The surface this minibinder comes to cover is a mostly helical patch, with a little adjoining loop, on a four helix bundle protein from Roseibacillus. All structures and effects described here are computed predictions and may not reflect real binding.

Target sequence: MAKGTQYELQERTYQFAVSVRRVLSEEDLPPVCWEDSKQLLRSSGSVGANYIEANDSLSQRDKIYRMRVARKEASESRHWARLLSQTLPASLRDEMATIEDEADQLARILTTIVKKLPPAE

Starting binder: NPGESRAEQAVDLLMILWQDPSKETARAILPQLERLLAASDGSSDDDEFDDIVIRTVRDDVLGKLAQ

Co-folded model of the target and the binder:
């Protein structure tokens, strides 16, 4: 079996979204966390969804757009995860900090990719 | 090559695969990715990040070859 898969980054973004859902479903969350958790659920799922769209795009312009959205959603995920790492019940904070670190890593990888894409014009 | 990081070079190879997503293209770029990994001496934080990016691209390429 060849090392790696065609979906290494795609699979990584999928597993990122799964990890968010697992952590946020482990216990009831205090009301202060509800909106931030909803935002993280949306943004974390959007990273992979837009990466898939970029890979499948037939248009260079759409591929560029989708890749930039994926990067933006990874950065946004880092933001929500950072907030939640300070406000979740103590039992979940280490796991959320791990999610924040993964979001940061994904955002950095996607930034490197976006930097090499042609200008929007 | 001069002036580009190893990560940037790996992404250039990814862009080639995006333009022509065939096993032949994946096969042609894989040795170049391996050379980029071998060029790391681990002497800086930039080398560590570059390794991450190169391995990410390589894994995408290997996935294409496994189809």

Each round alters the parent sequence, meaning the best design so far. The starting binder has no reliably predicted position on the target.

Problem: Rate V11Y, in the binder's first helix, as a modification to its predicted binding.

Solution: Harmful, most likely. A small branched side chain becomes a large aromatic one, but neither version docks reliably, so contacts cannot explain the loss.

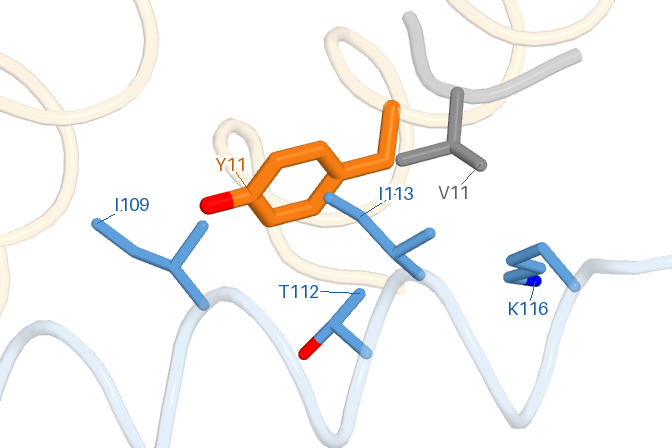
V11Y near target Ile109, Thr112, Ile113 and Lys116, with the old side chain gray, the new one orange and target residues blue. In every panel, a dashed line is a polar contact in that particular model; a bond that most other predictions lack is treated as absent in the text.

Problem: Is the variant with A7D and M15R in the first helix and D60G in the third predicted to be the better binder?

Solution: No, predicted worse. Two nonpolar residues become charged, and glycine tends to loosen a helix. With the placement still uncertain, no single change can be blamed.

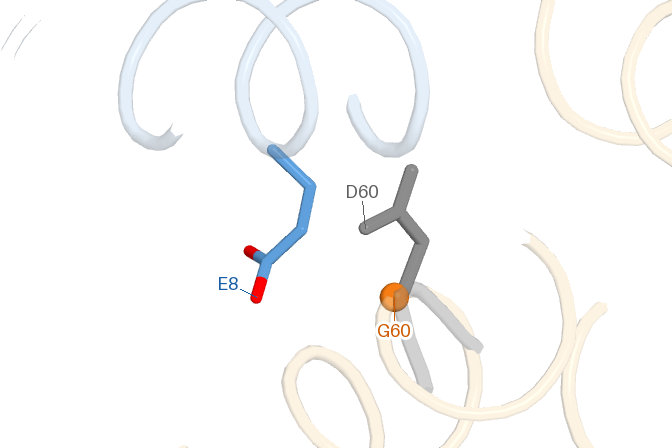
D60G near target Glu8, with the old binder overlaid on the new pose.

Problem: What happens to affinity when Q19E enters the first helix and F49D and L62A enter the third?

Solution: Predicted affinity falls. The binder gains negative charge and gives up hydrophobic bulk, but there is no dependable interface to show which matters.

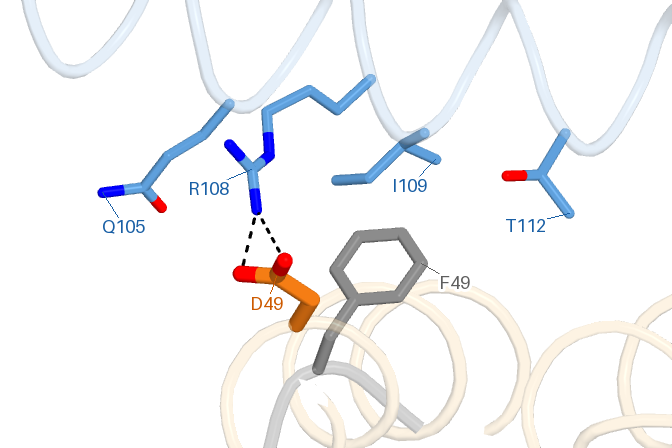
F49D near target Gln105, Arg108, Ile109 and Thr112.

Problem: Does the W18M variant outperform the parent sequence at binding?

Solution: No, it is expected to underperform. A flexible chain replaces a broad ring in the first helix. Neither design settles on the target, leaving the cause open.

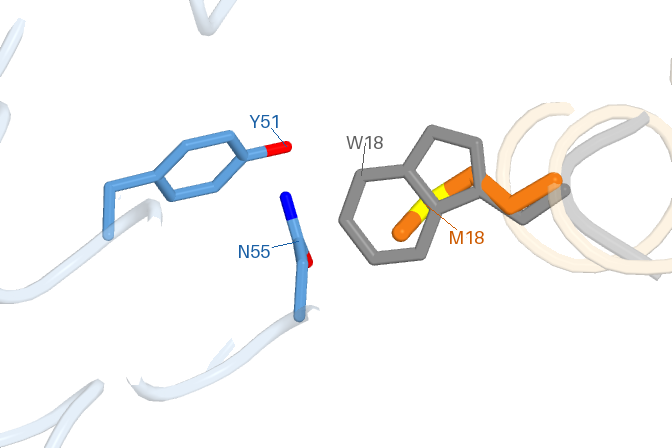
W18M near target Tyr51 and Asn55, with the old binder overlaid on the new pose.

Problem: Estimate whether E8Y and Q19T in the first helix, with Q67T at the binder's tail, improve, impair or maintain binding.

Solution: They likely maintain it, by prediction. A defined pose does emerge: binder Tyr8 lies against target Thr112, Lys115 and Lys116, Thr19 grazes target Gln60, and Thr67 makes no lasting contact. That brings no clear advantage, and the starting binder remains the parent sequence.

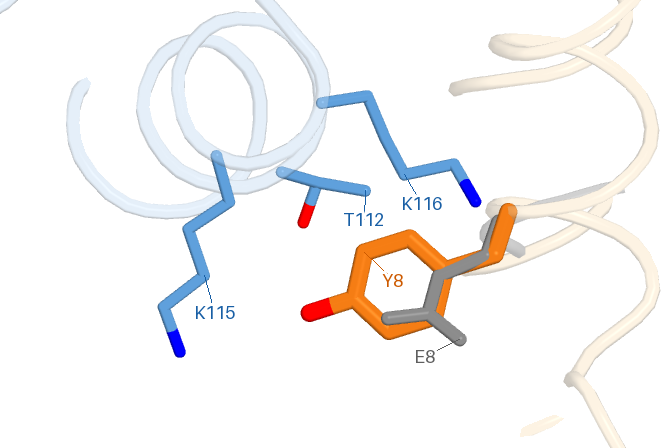
E8Y near target Thr112, Lys115 and Lys116.

Problem: Rate W18D in the first helix, I52W in the third and Q67R at the tail as a combined modification.

Solution: Harmful to predicted binding, most likely. One large ring is removed and another added elsewhere, but the docking is too uncertain to interpret.

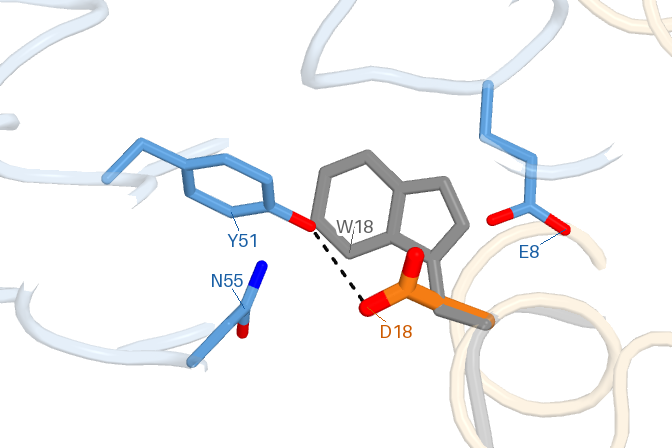
W18D near target Glu8, Tyr51 and Asn55, with the old binder overlaid on the new pose.

Problem: Is the T56I variant predicted to be the better binder?

Solution: Yes, predicted far better. The binder now docks convincingly, with Ile56 of its third helix nestled against target Leu9 and Ile109. Exchanging threonine's hydroxyl for hydrocarbon probably suits these greasy partners. T56I joins the parent sequence.

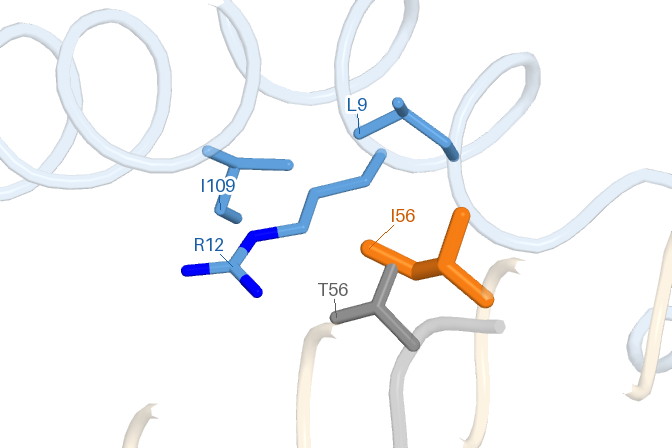
T56I near target Leu9, Arg12 and Ile109.

Problem: What happens to affinity when V11L is introduced into the first helix?

Solution: Predicted affinity falls sharply. Leucine meets the same target residues as valine: Thr112, Ile113 and Lys116. Binder Phe49 gains target Thr112, while binder Met15 loses Lys116. These shifts hardly explain so large a loss, though the site may have little room beyond valine.

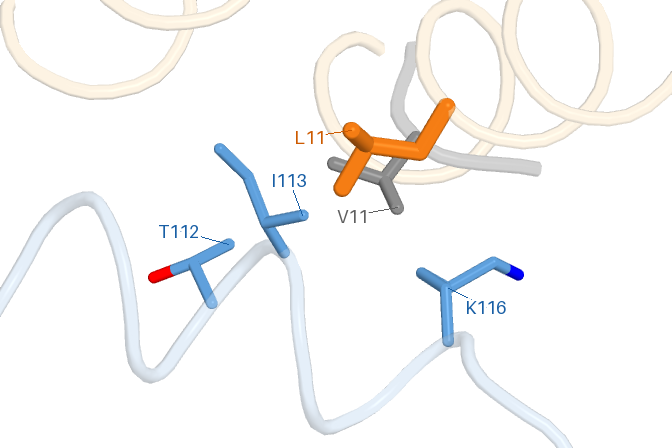
V11L near target Thr112, Ile113 and Lys116.

Problem: Does the variant with E8D in the first helix and F49G and D59L in the third outperform the parent sequence?

Solution: No, it underperforms in the model. Binder Asp8 keeps target Lys116 and adds a salt bridge to Lys115. Leu59 ends a like-charge encounter with target Glu8, but leaves Gln6 and only brushes Arg12. Where Phe49 covered target Arg108 and Ile109, glycine scarcely reaches Arg108. The binder shifts, and its Trp18 trades target Lys63 and Leu117 for Ile113. The missing ring is a plausible cause, though not an isolated one.

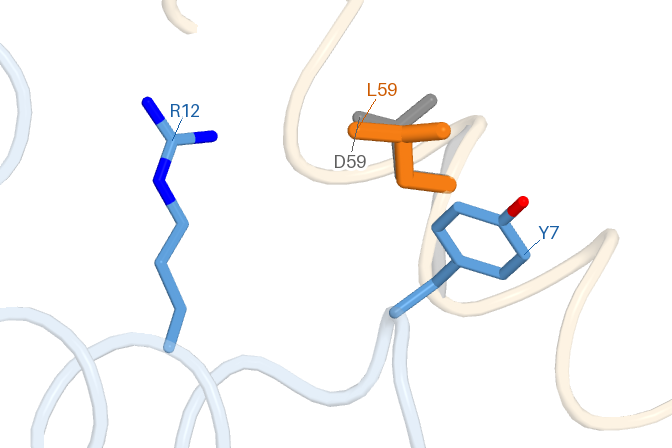
D59L near target Tyr7 and Arg12, with the old binder overlaid on the new pose.

Problem: Estimate whether E4Q in the opening loop, with F49Q and V53F in the third helix, improves, impairs or maintains binding.

Solution: The prediction is severe impairment, with no reliable docking left. Binder Glu4 had a salt bridge to target Lys116, Phe49 rested on Arg108 and Ile109, and Val53 skimmed Ile109 and Thr112. Lost charge, lost packing or added bulk could each contribute.

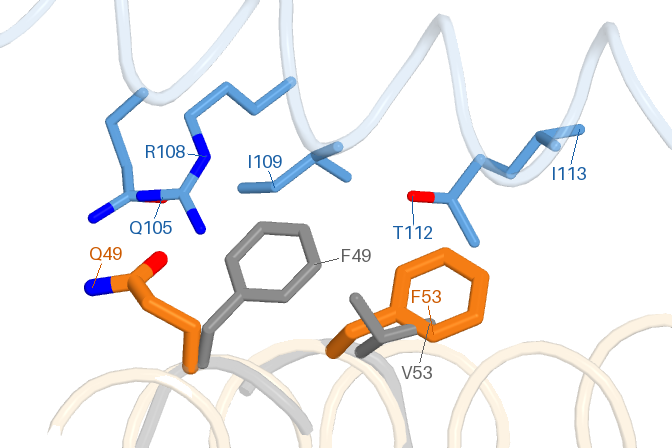
F49Q and V53F near target Gln105, Arg108, Ile109, Thr112 and Ile113, with the variant overlaid on the earlier pose.

Problem: Rate D60E, in the third helix, as a modification to predicted binding.

Solution: Strongly beneficial, most likely. Aspartate only just reaches target Tyr51, whereas glutamate, one carbon longer, forms a hydrogen bond with it. Binder Arg55 and Ile56 also settle against target Tyr7, although Ile52 loses target Ile109. The extra reach seems to seat the helix better, and D60E is kept.

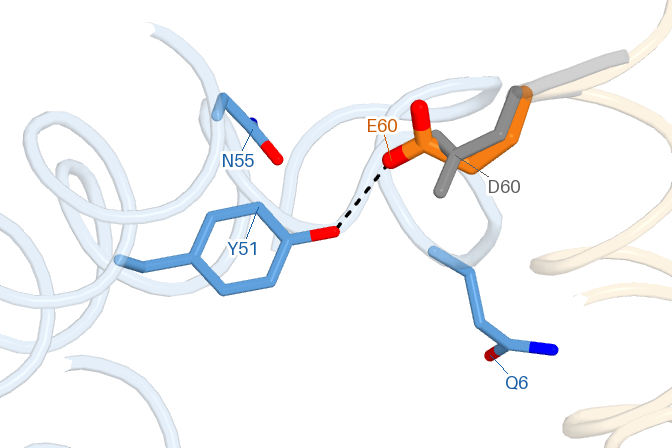
D60E near target Gln6, Tyr51 and Asn55.

Problem: Is the L17F variant predicted to be the better binder?

Solution: No, predicted much worse. Neither residue at this first-helix position holds a contact with the target, so the interface offers no explanation. The ring may disturb the binder's own fold.

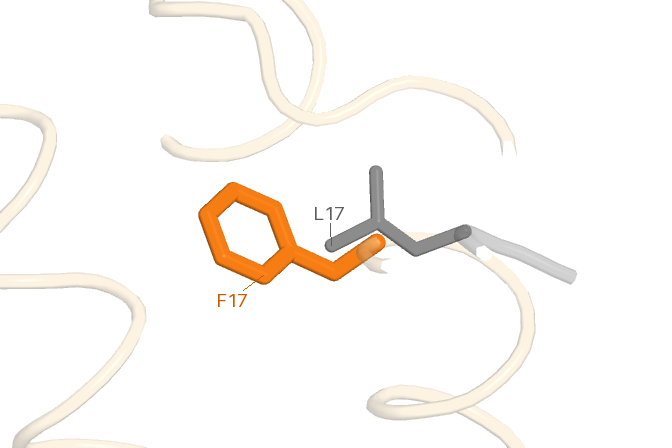
L17F, with no target residue close enough to draw.

Problem: What happens to affinity when M15L is introduced into the first helix?

Solution: Predicted affinity holds steady. Methionine touches target Lys116 and Leu117, while leucine retains only Lys116. A similarly sized hydrophobic chain appears adequate, and the parent sequence stays unchanged.

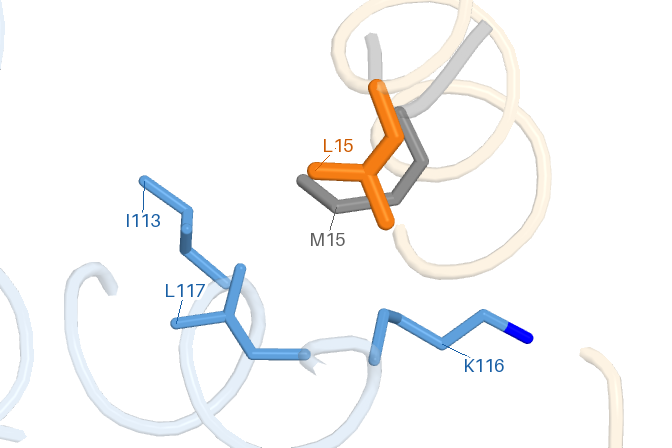
M15L near target Ile113, Lys116 and Leu117.

Problem: Does the variant with E4D in the opening loop, M15L in the first helix and D59A in the third outperform the parent sequence?

Solution: Yes, it is expected to outperform it. Binder Asp4 preserves the salt bridge to target Lys116, and Leu15 touches both Lys116 and Leu117. Ala59 stays against target Tyr7 without placing a negative charge beside target Glu8. Since M15L alone is neutral, relief of that repulsion is a reasonable guess, but it is not tested separately. All three changes carry forward.

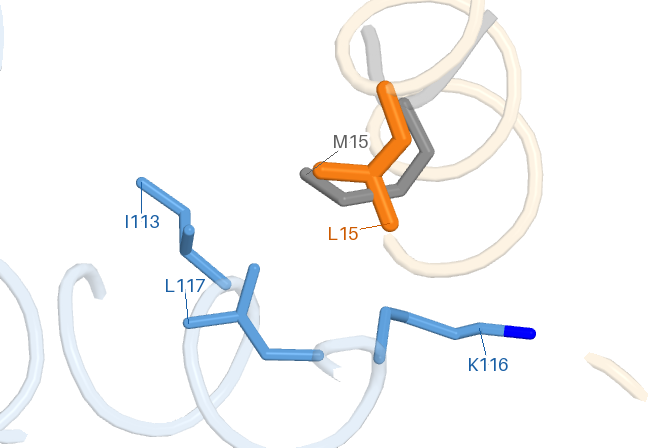
M15L near target Ile113, Lys116 and Leu117.

Problem: Estimate whether F49I, in the third helix, improves, impairs or maintains binding.

Solution: It likely impairs predicted binding greatly. Isoleucine still meets target Arg108 and Ile109, but the pose moves. Binder Ile52 and Val53 gain contacts, while Val11 loses target Thr112, Leu15 loses Lys116 and Ile56 loses Tyr7. The flat ring may set the angle at which both helices lie.

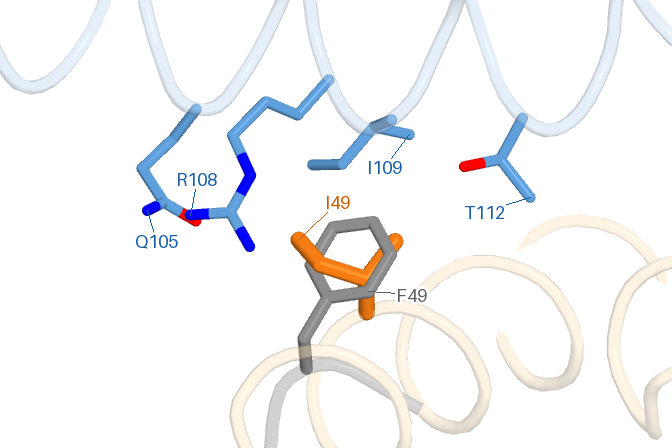
F49I near target Gln105, Arg108, Ile109 and Thr112.

Problem: Rate F49W, R55M and A59K, all in the third helix, as a combined modification.

Solution: Very harmful to predicted binding, most likely. The docking becomes unreliable. Binder Phe49 had lain on target Arg108 and Ile109, and Arg55 and Ala59 on Tyr7. Larger residues at 49 and 59 might crowd these sites, but the effects cannot be separated.

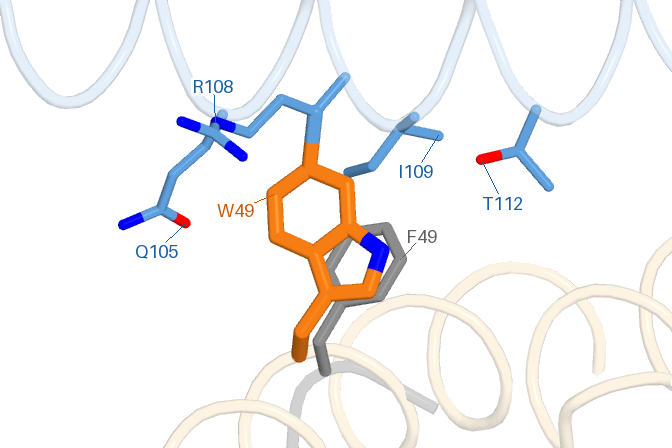
F49W near target Gln105, Arg108, Ile109 and Thr112.

Problem: Is the variant with E8P in the first helix and R55Q and A59L in the third predicted to be the better binder?

Solution: No, predicted far worse, with no settled placement. Proline may disrupt the helix where binder Glu8 lay against target Lys116, and the other changes both alter residues that cradled target Tyr7. Any could be responsible.

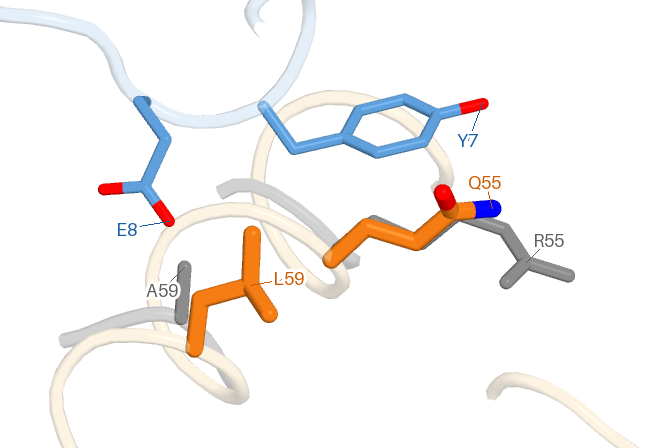
R55Q and A59L near target Tyr7 and Glu8, with the variant overlaid on the earlier pose.

Problem: What happens to affinity when F49L is introduced into the third helix?

Solution: Predicted affinity falls. Leucine keeps target Arg108 and Ile109, and binder Ile52 and Val53 pick up contacts, yet Val11 again loses target Thr112 and Leu15 loses Lys116. As with isoleucine, hydrophobicity alone seems unable to replace phenylalanine's shape.

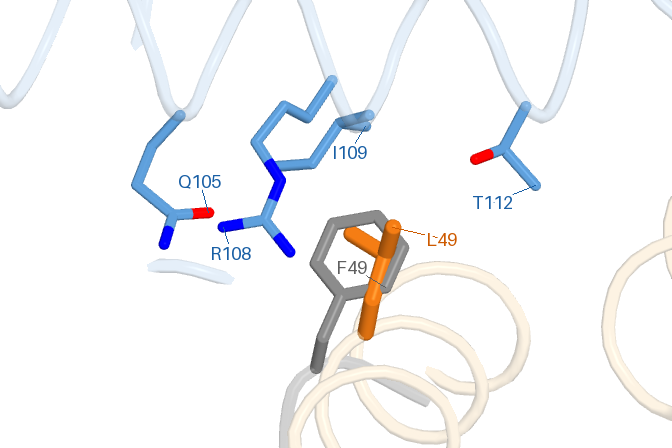
F49L near target Gln105, Arg108, Ile109 and Thr112.

The best design overall carries E4D, M15L, T56I, D59A and D60E. It has a confidently modelled interface and is predicted to bind far better than the start.

Final binder: NPGDSRAEQAVDLLLILWQDPSKETARAILPQLERLLAASDGSSDDDEFDDIVIRIVRAEVLGKLAQ

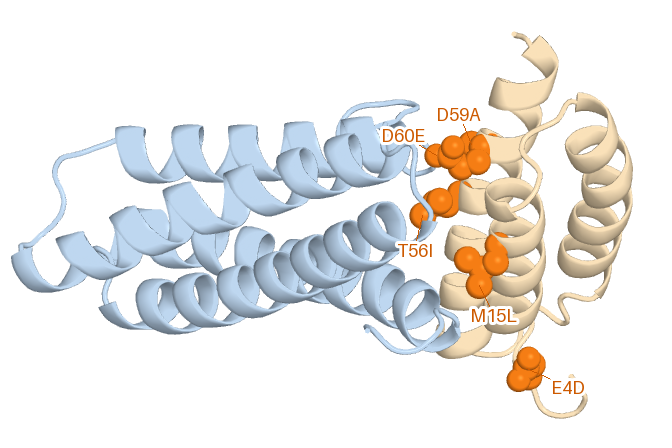
The final complex, with the target pale blue, the binder pale orange and side chains that differ from the start as orange spheres.

The predictions favor a hydrophobic center with charge pairs around it. On the binder's third helix, that means isoleucine at 56 against target Tyr7, Leu9 and Ile109, and phenylalanine at 49 against Arg108 and Ile109. Binder Arg55 and a small, uncharged Ala59 flank target Tyr7. Glutamate is preferred to aspartate at 60, although its hydrogen bond to target Tyr51 is not among the final design's steady contacts.

On the first helix, they favor compact valine at 11 against target Thr112, Ile113 and Lys116, leucine or methionine at 15, and tryptophan at 18, which rests on target Lys63 and Met67. Binder Asp4 and Asp12 pair with target Lys116, and Asp46 with Arg108.

The predictions argue against enlarging binder Val11, replacing Phe49 even with leucine or isoleucine, and putting phenylalanine at 17. More tentatively, they discourage proline in the first helix and an acidic residue at 59, next to target Glu8.